# Designing a minibinder for a MobC relaxosome protein

The target is a MobC family plasmid mobilization relaxosome protein from Gammaproteobacteria.

Target sequence: MKNEKLEHLVTFRLSESEYAPYKAILKQTKISRSKLFRSVFITKSALIEVPAPPRPELARLVFLASKTSNNINQIARKLNNAYSTGAISEKVFIETLNNLVSIERSFTSAVDKC

Starting binder: MKELEELEKLLDELIEIDDEMYYNIGEIIEILDDFIKDPNGEKREEYEERLLRSIKILLKLEKKFAKILEKAIEKIEEIEN

Here is the predicted structure of the unmutated complex.
């Protein structure tokens, strides 16, 4: 549904050190500042609440998932390098990339249920 | 308790799958490095076949991990209720 009007203006100031991580993201992704900070506010609204202490079993599960996510990122970087140097065909690059995206979606969905 | 024993079994399965994924990820990284060490592409088709096979194995392992992870989360919620 796409019928909500954006009626509320929010303004704030950030120090250079507070802004620096977002500055890099804005440069790399070309997303507008409004879209970036709106998504941050919406995504992080759940983090303002004081959650119950993490359960030890969930912490172990999150650790396992984050470890795999880091390894998937390493594969993606090496895959991009192999493609940019012409070492791997475009067909195999695209097929491998699609599988990596599927793996990432599966992890994101499972971790979000934590 | 039976529910706690089932949770520990699920966690053990997740650890085993993680070990398998770690090994498979190492193989994928080696294959990708091998492409760069073969500038003339003499073994390109061999490396491409191995890459696609290994990445599909990783995808299967990940789907199994995610399914078991969902079961483990459900079990934790049952224990708390």
């Amino acid at each position: 549904m796409k019928n909500e009007k954006l009626e509320h203006l929010v303004t704030f100031r950030l120090s250079e050190s507070e802004y620096a991580p977002y500055k890099a993201i804005l440069k790399q992704t070309k997303i507008s500042r409004s879209k970036l900070f709106r998504s941050v506010f919406i995504t992080k609204s759940a983090l303002i609440e004081v959650p119950a202490p993490p359960r030890p079993e969930l912490a172990r599960l999150v650790f396992l998932a984050s470890k795999t996510s880091n390894n998937i990122n390493q594969i993606a970087r090496k895959l991009n390098n192999a493609y940019s140097t012409g070492a791997i065909s475009e067909k195999v690059f695209i097929e491998t990339l699609n599988n990596l995206v599927s793996i990432e979606r599966s992890f994101t969905s499972a971790v979000d249920k934590c | 308790m039976k529910e706690l024993e089932e949770l520990e079994k699920l966690l053990d399965e997740l650890i085993e799958i993680d070990d398998e994924m770690y090994y498979n990820i190492g193989e994928i990284i080696e294959i990708l490095d091998d492409f760069i060490k073969d500038p003339n592409g003499e073994k390109r088709e061999e490396y491409e076949e191995r890459l696609l096979r290994s990445i599909k194995i990783l995808l299967k392992l990940e789907k199994k991990f995610a399914k078991i992870l969902e079961k483990a989360i459900e079990k934790i919620e049952e224990i708390e209720n």

Every structure and binding outcome here is computed, not measured.

## Contacts along both binder helices

Problem: Binder Leu32 rests against target Lys78 and Leu79, Leu58 against target Ile103, and Ile76 against target Arg55 and Glu57. What does L32Y+L58Y+I76W do?

Solution: It badly underperforms the starting design in silico, and no reliable bound arrangement emerges. The added bulk may not fit, though no single replacement can be blamed.

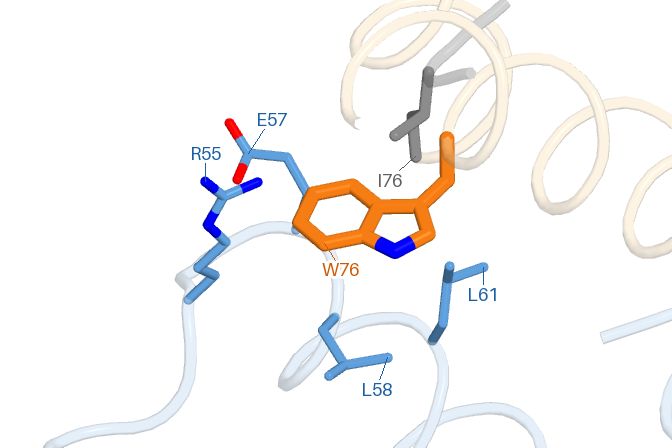
I76W near target Arg55, Glu57, Leu58 and Leu61, with the old side chain gray, the new one orange and target residues blue. Here and below, any dashes link polar atoms that lie close in one sampled model; the discussion ignores those that don't recur across predictions.

Problem: Binder Ala66, on helix 2, only grazes target Ser106 and Ala110. How does A66I fare?

Solution: It is predicted to be helpful and becomes the current lead. Ile66 reaches target Phe107, although binder Ile55 loses target Leu100. The larger nonpolar side chain probably fills space that alanine leaves empty.

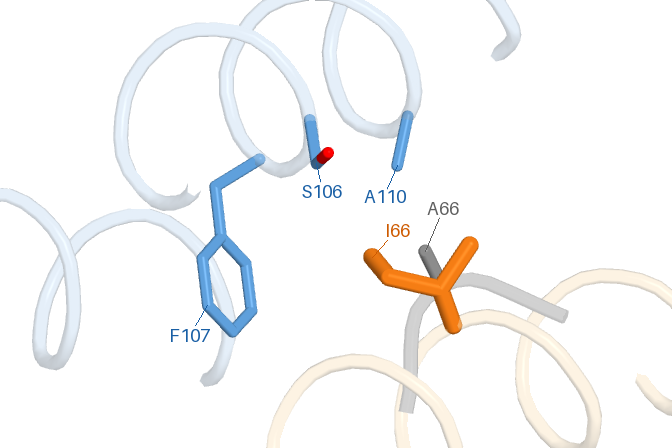
A66I with target Ser106, Phe107 and Ala110.

## Around the target's Gly86–Ser89 loop

Problem: Binder Tyr22 brushes target Asn71, Leu32 meets target Lys78 and Leu79, and Arg44 hydrogen-bonds to the backbone of target Gly86 and Ala87. What follows from Y22R+L32M+R44K?

Solution: This step is predicted to be very harmful. Met32 keeps leucine's partners, but Arg22 brings positive charge beside target Lys67, and Lys44 trades the hydrogen bonds for contact with target Ile88 and Ser89. Repulsion and lost bonds may both contribute.

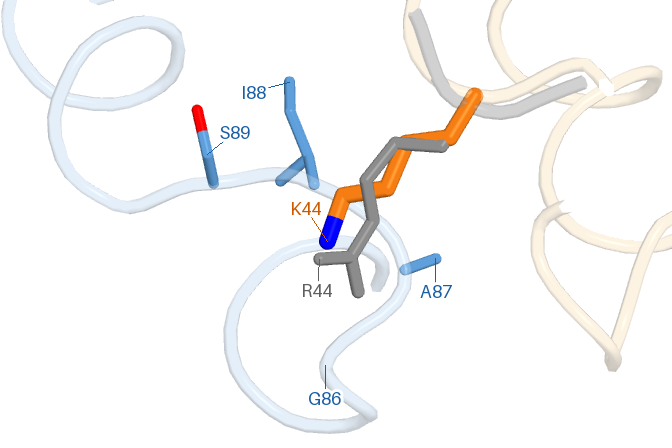
R44K beside target Gly86, Ala87, Ile88 and Ser89.

Problem: Binder Arg44 bonds to that loop, while Leu52 lies against target Val92 and Glu95. What about R44T+L52E?

Solution: In silico, the pair underperforms the current lead by a wide margin. Thr44 makes no lasting target contact, and Glu52 sits near the similarly negative target Glu95. Threonine is probably too short, and glutamate probably repelled.

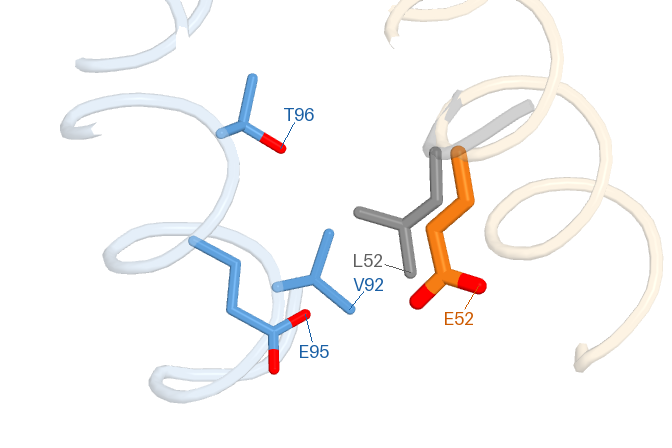
L52E with target Val92, Glu95 and Thr96.

Problem: Binder Phe35 covers target Ala87 and Ile88, and Leu51 skims target Leu79, Ile88, Val92 and Thr96. What is the effect of F35L+L51Y?

Solution: The prediction is strongly harmful. Leu35 hardly reaches the loop, while Tyr51 presses on target Val92 and Thr96. Binder Glu48 also loses a hydrogen bond to target Ser89, so the pair may disturb the local fit.

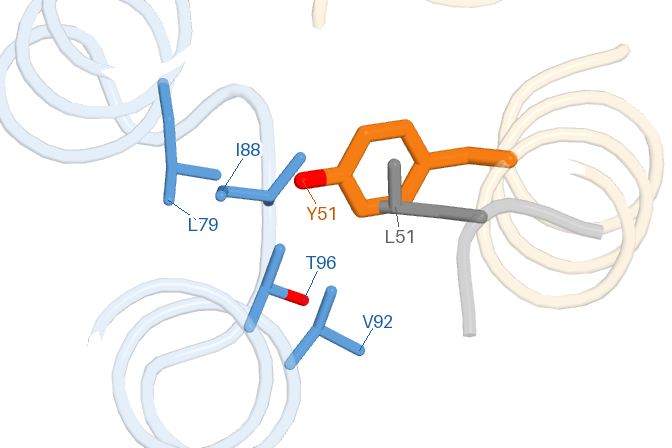
L51Y among target Leu79, Ile88, Val92 and Thr96.

## Binder helix 1 and its neighbours

Problem: Binder Met21 touches target Thr68 and Phe107, and Ile55 touches target Thr96 and Asn99. How does M21I+I55Y compare?

Solution: It underperforms severely in silico, and the model cannot place the binder dependably. Branching at position 21 or a ring at 55 could disrupt the fit, but there are no contacts to judge by.

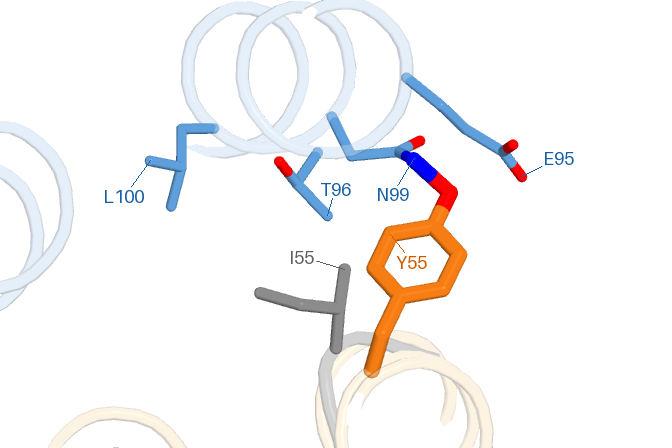
I55Y near target Glu95, Thr96, Asn99 and Leu100.

Problem: Binder Leu32 contacts target Lys78 and Leu79, Leu52 target Val92 and Glu95, and Leu69 target Leu61. What happens with L32I+L52Y+L69M?

Solution: Together they are predicted to be very harmful. Met69 adds target Ala110, but Ile32 loses target Leu79, Tyr52 finds no stable partner, and binder Glu48 loses its hydrogen bonds to target Ser89. Those losses plausibly outweigh the gain.

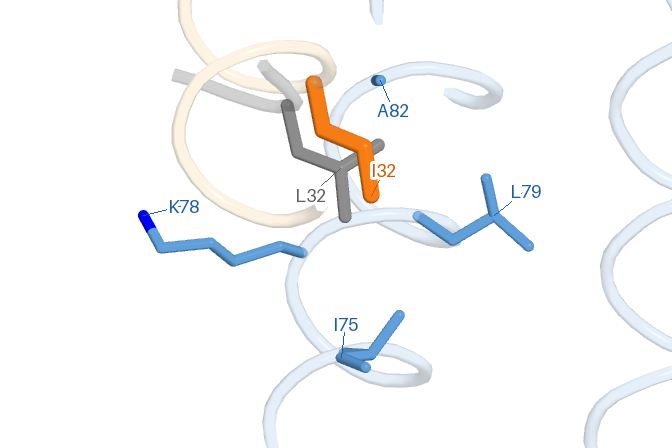
L32I with target Ile75, Lys78, Leu79 and Ala82.

Problem: Binder Leu11 touches target Glu57 and Leu61, and Ile25 touches target Asn71 and Ile75. Binder Asp18 meets target Leu64 and forms a salt bridge with target Lys67. What does L11I+D18R+I25V do?

Solution: It outperforms the current lead in silico and replaces it. Ile11 shifts to target Arg60, Val25 keeps the same partners, and Arg18 retains target Leu64 without the salt bridge. Binder Leu14 and Ile15 now also meet target Leu64, while Ile66 moves from target Phe107 to Ser106. Better coverage of Leu64 may explain the gain, which cannot be assigned to one replacement.

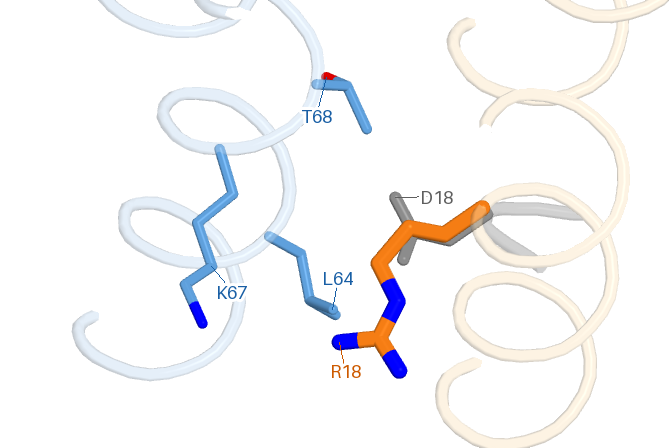
D18R beside target Leu64, Lys67 and Thr68.

Problem: Binder Leu32 still lies against target Lys78 and Leu79. What does L32F do alone?

Solution: It is predicted to be harmless, with no clear gain, so the current lead stays. Phe32 keeps both partners and adds target Ala82, suggesting room for a ring but little need for one.

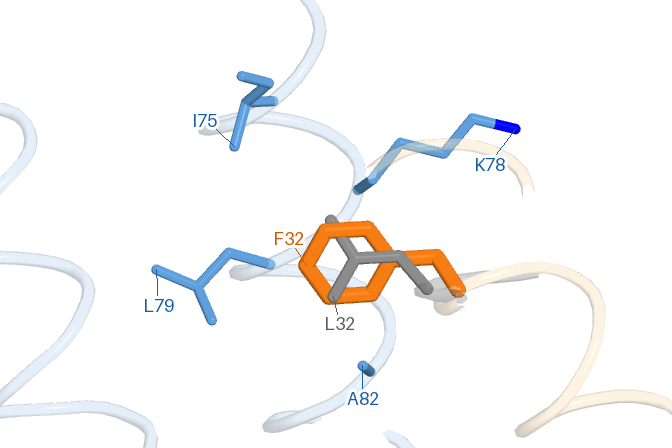
L32F with target Ile75, Lys78, Leu79 and Ala82.

Problem: Binder Met21 touches target Phe107, Leu32 touches target Lys78 and Leu79, and Glu48 hydrogen-bonds to target Ser89 while contacting target Val92. How about M21Q+L32F+E48V?

Solution: This combination falls far short, underperforming in silico with no trustworthy complex. Since L32F alone is tolerated, suspicion falls on the others: glutamine puts a polar group by an aromatic ring, and valine's side chain cannot hydrogen-bond.

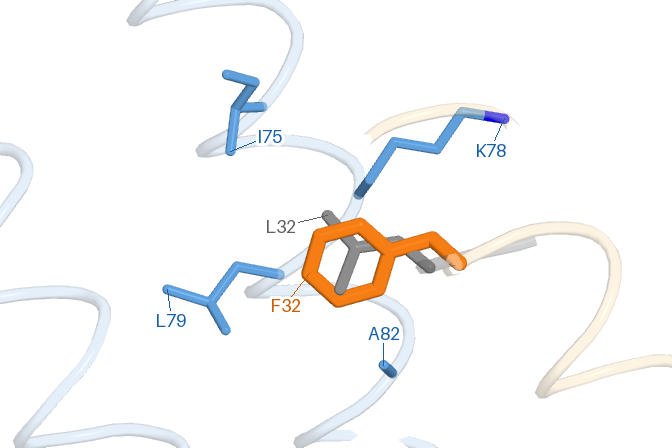
L32F near target Ile75, Lys78, Leu79 and Ala82.

## Binder helix 2 and its neighbours

Problem: Binder Ile11 contacts target Arg60, Leu59 target Asn99 and Ile103, and Ile73 target Lys113 and Cys114. What comes of I11K+L59V+I73V?

Solution: The step is predicted to be harmless but no improvement, and is not kept. Lys11 pairs with target Glu57 yet approaches the positive target Arg60, effects that may cancel. Val59 keeps leucine's partners, while Val73 makes only glancing contact.

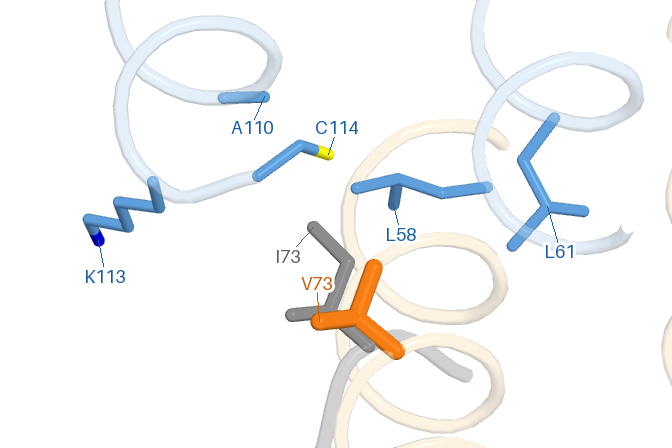
I73V near target Leu58, Leu61, Ala110, Lys113 and Cys114.

Problem: Binder Leu51 lightly touches target Ile88, Val92 and Thr96. How does L51F fare?

Solution: It underperforms the current lead in silico. Phe51 engages all those residues plus target Leu79, so the contacts do not explain the result. A ring may crowd this spot, which would also fit the earlier step containing L51Y.

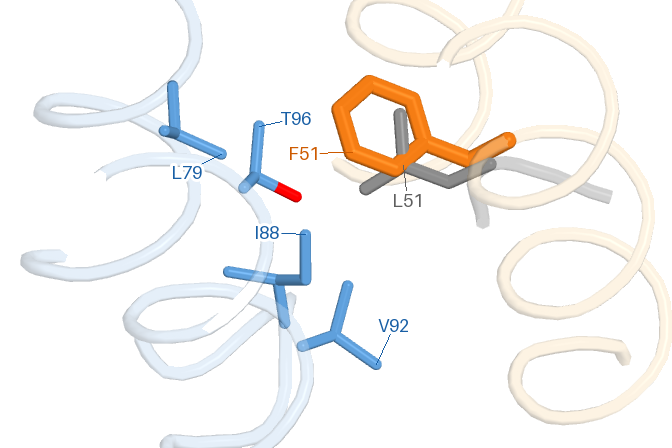
L51F among target Leu79, Ile88, Val92 and Thr96.

Problem: Binder Leu59 meets target Asn99 and Ile103. Binder Glu62 touches target Ile103 and Phe107 and hydrogen-bonds to target Ser106, while binder Glu70 pairs with target Lys113. What does L59K+E62A+E70K change?

Solution: The set is predicted to be harmless, and the current lead stands. Lys59 hydrogen-bonds to target Asn99, Ala62 keeps only the nonpolar contacts, and Lys70 faces a like charge. The lost polar interactions may be dispensable, or offset by the gains.

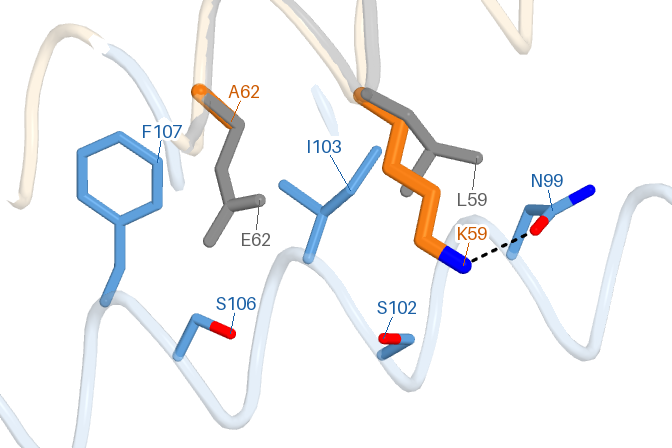
E62A+L59K with target Asn99, Ser102, Ile103, Ser106 and Phe107.

Problem: Binder Ile28 touches target Ile75, Leu69 touches target Leu61 and Ala110, and Glu80 forms a salt bridge with target Arg55. What follows from I28V+L69Q+E80D?

Solution: In silico it matches the current lead, which stays. Val28 and Asp80 keep their partners. Gln69 loses target Leu61 but hydrogen-bonds to the backbone of target Ala110, perhaps compensating.

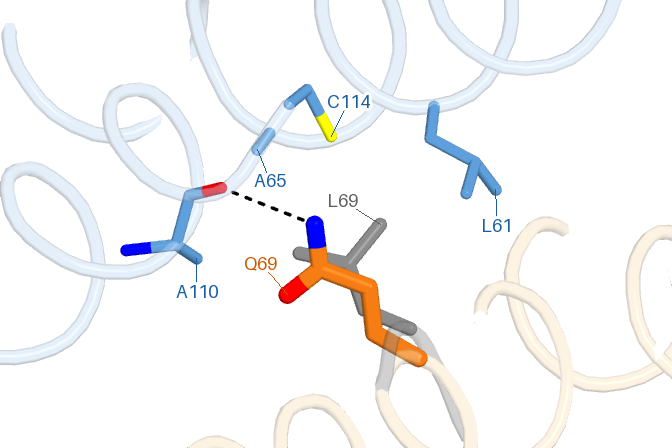
L69Q near target Leu61, Ala65, Ala110 and Cys114.

Problem: Binder Leu59 lies against target Asn99 and Ile103, and Leu69 against target Leu61 and Ala110. What about L59M+L69R?

Solution: A strongly harmful effect is predicted. Met59 preserves the contacts, but Arg69 keeps only target Ala110, and binder Glu70 loses its salt bridge to target Lys113. Similar losses are tolerated in earlier steps, so a bulky charge in this nonpolar patch is the likelier cause.

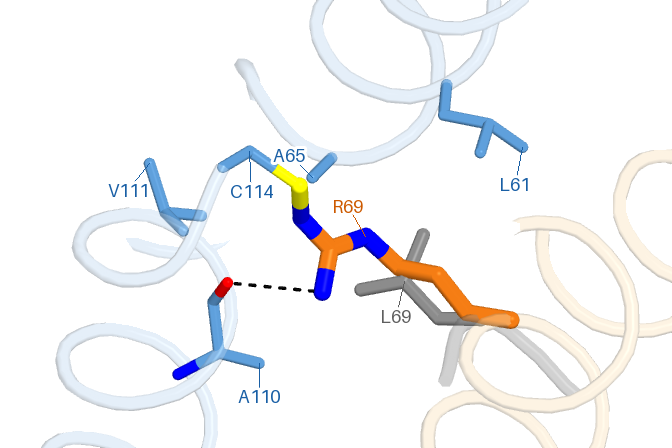
L69R with target Leu61, Ala65, Ala110, Val111 and Cys114.

Problem: Binder Leu59 still meets target Asn99 and Ile103, and Leu69 target Leu61 and Ala110. How does L59K+L69F compare?

Solution: The pair outperforms in silico and becomes the current lead. Lys59 hydrogen-bonds to target Ser102, while Phe69 spans target Leu61, Ala65, Ala110 and Cys114. The ring probably fills this nonpolar patch well, although neither replacement is tested alone.

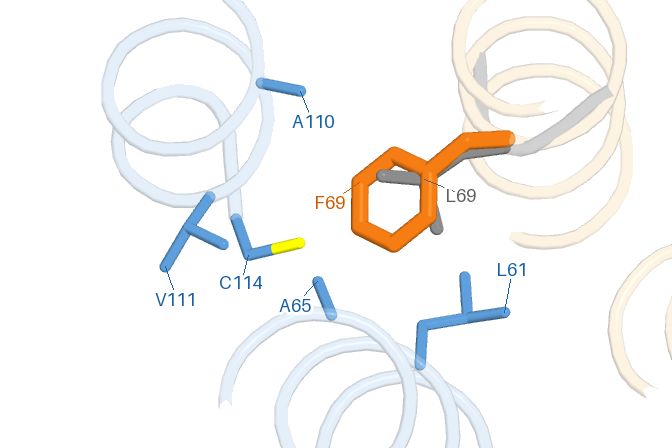
L69F with target Leu61, Ala65, Ala110, Val111 and Cys114.

## Beside target Leu64 and Lys67

Problem: Binder Arg18 rests on target Leu64. What does R18D, restoring the original residue, do?

Solution: It is predicted to be harmless without being helpful, so Arg18 stays. Asp18 regains the salt bridge to target Lys67 but leaves target Leu64. This suggests that the earlier gain from L11I+D18R+I25V owes little to arginine.

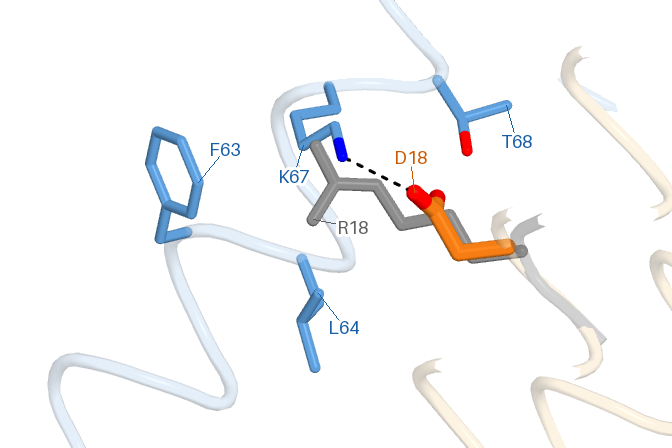
R18D near target Phe63, Leu64, Lys67 and Thr68.

## What this target wants

The best design carries L11I+D18R+I25V+L59K+A66I+L69F and far outperforms the starting binder in silico.

Final binder: MKELEELEKLIDELIEIRDEMYYNVGEIIEILDDFIKDPNGEKREEYEERLLRSIKILKKLEKKFIKIFEKAIEKIEEIEN

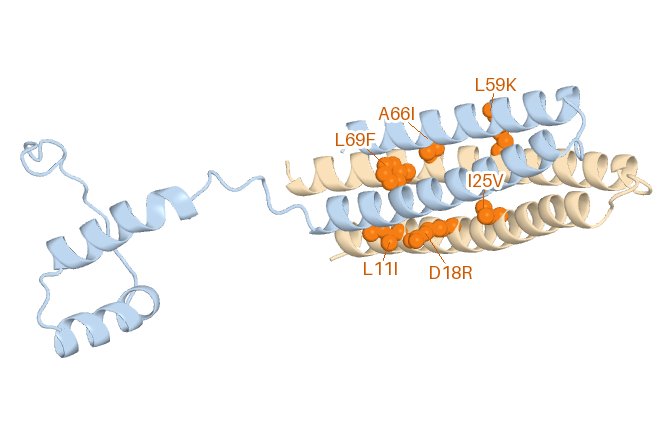
The final complex, with the target pale blue, the binder pale orange and side chains that differ from the start as orange spheres.

The predictions favor nonpolar coverage of the target's helices. Binder Ile66 and Phe69, alongside Met21 and Phe65, cover target Phe107 and the patch formed by Leu61, Ala65, Ala110 and Cys114. Only A66I shows a gain in isolation. On helix 1, modest aliphatic side chains suit binder positions 15, 25 and 28, facing target Leu64 and Ile75, while position 32 accepts leucine or phenylalanine.

Around the target's Gly86–Ser89 loop, the predictions favor keeping binder Phe35, Arg44, Glu48, Leu51 and Leu52. Every step altering these underperforms, though most involve several replacements. Charge seems more negotiable at binder positions 11, 18, 62 and 70, and lysine at 59 can hydrogen-bond to the target.

The predictions disfavor a ring at binder position 51. From combined steps, they also caution against replacing Met21, and against arginine at 22 or 69, glutamate at 52 and tyrosine at 55. Extra contacts alone do not ensure better predicted binding.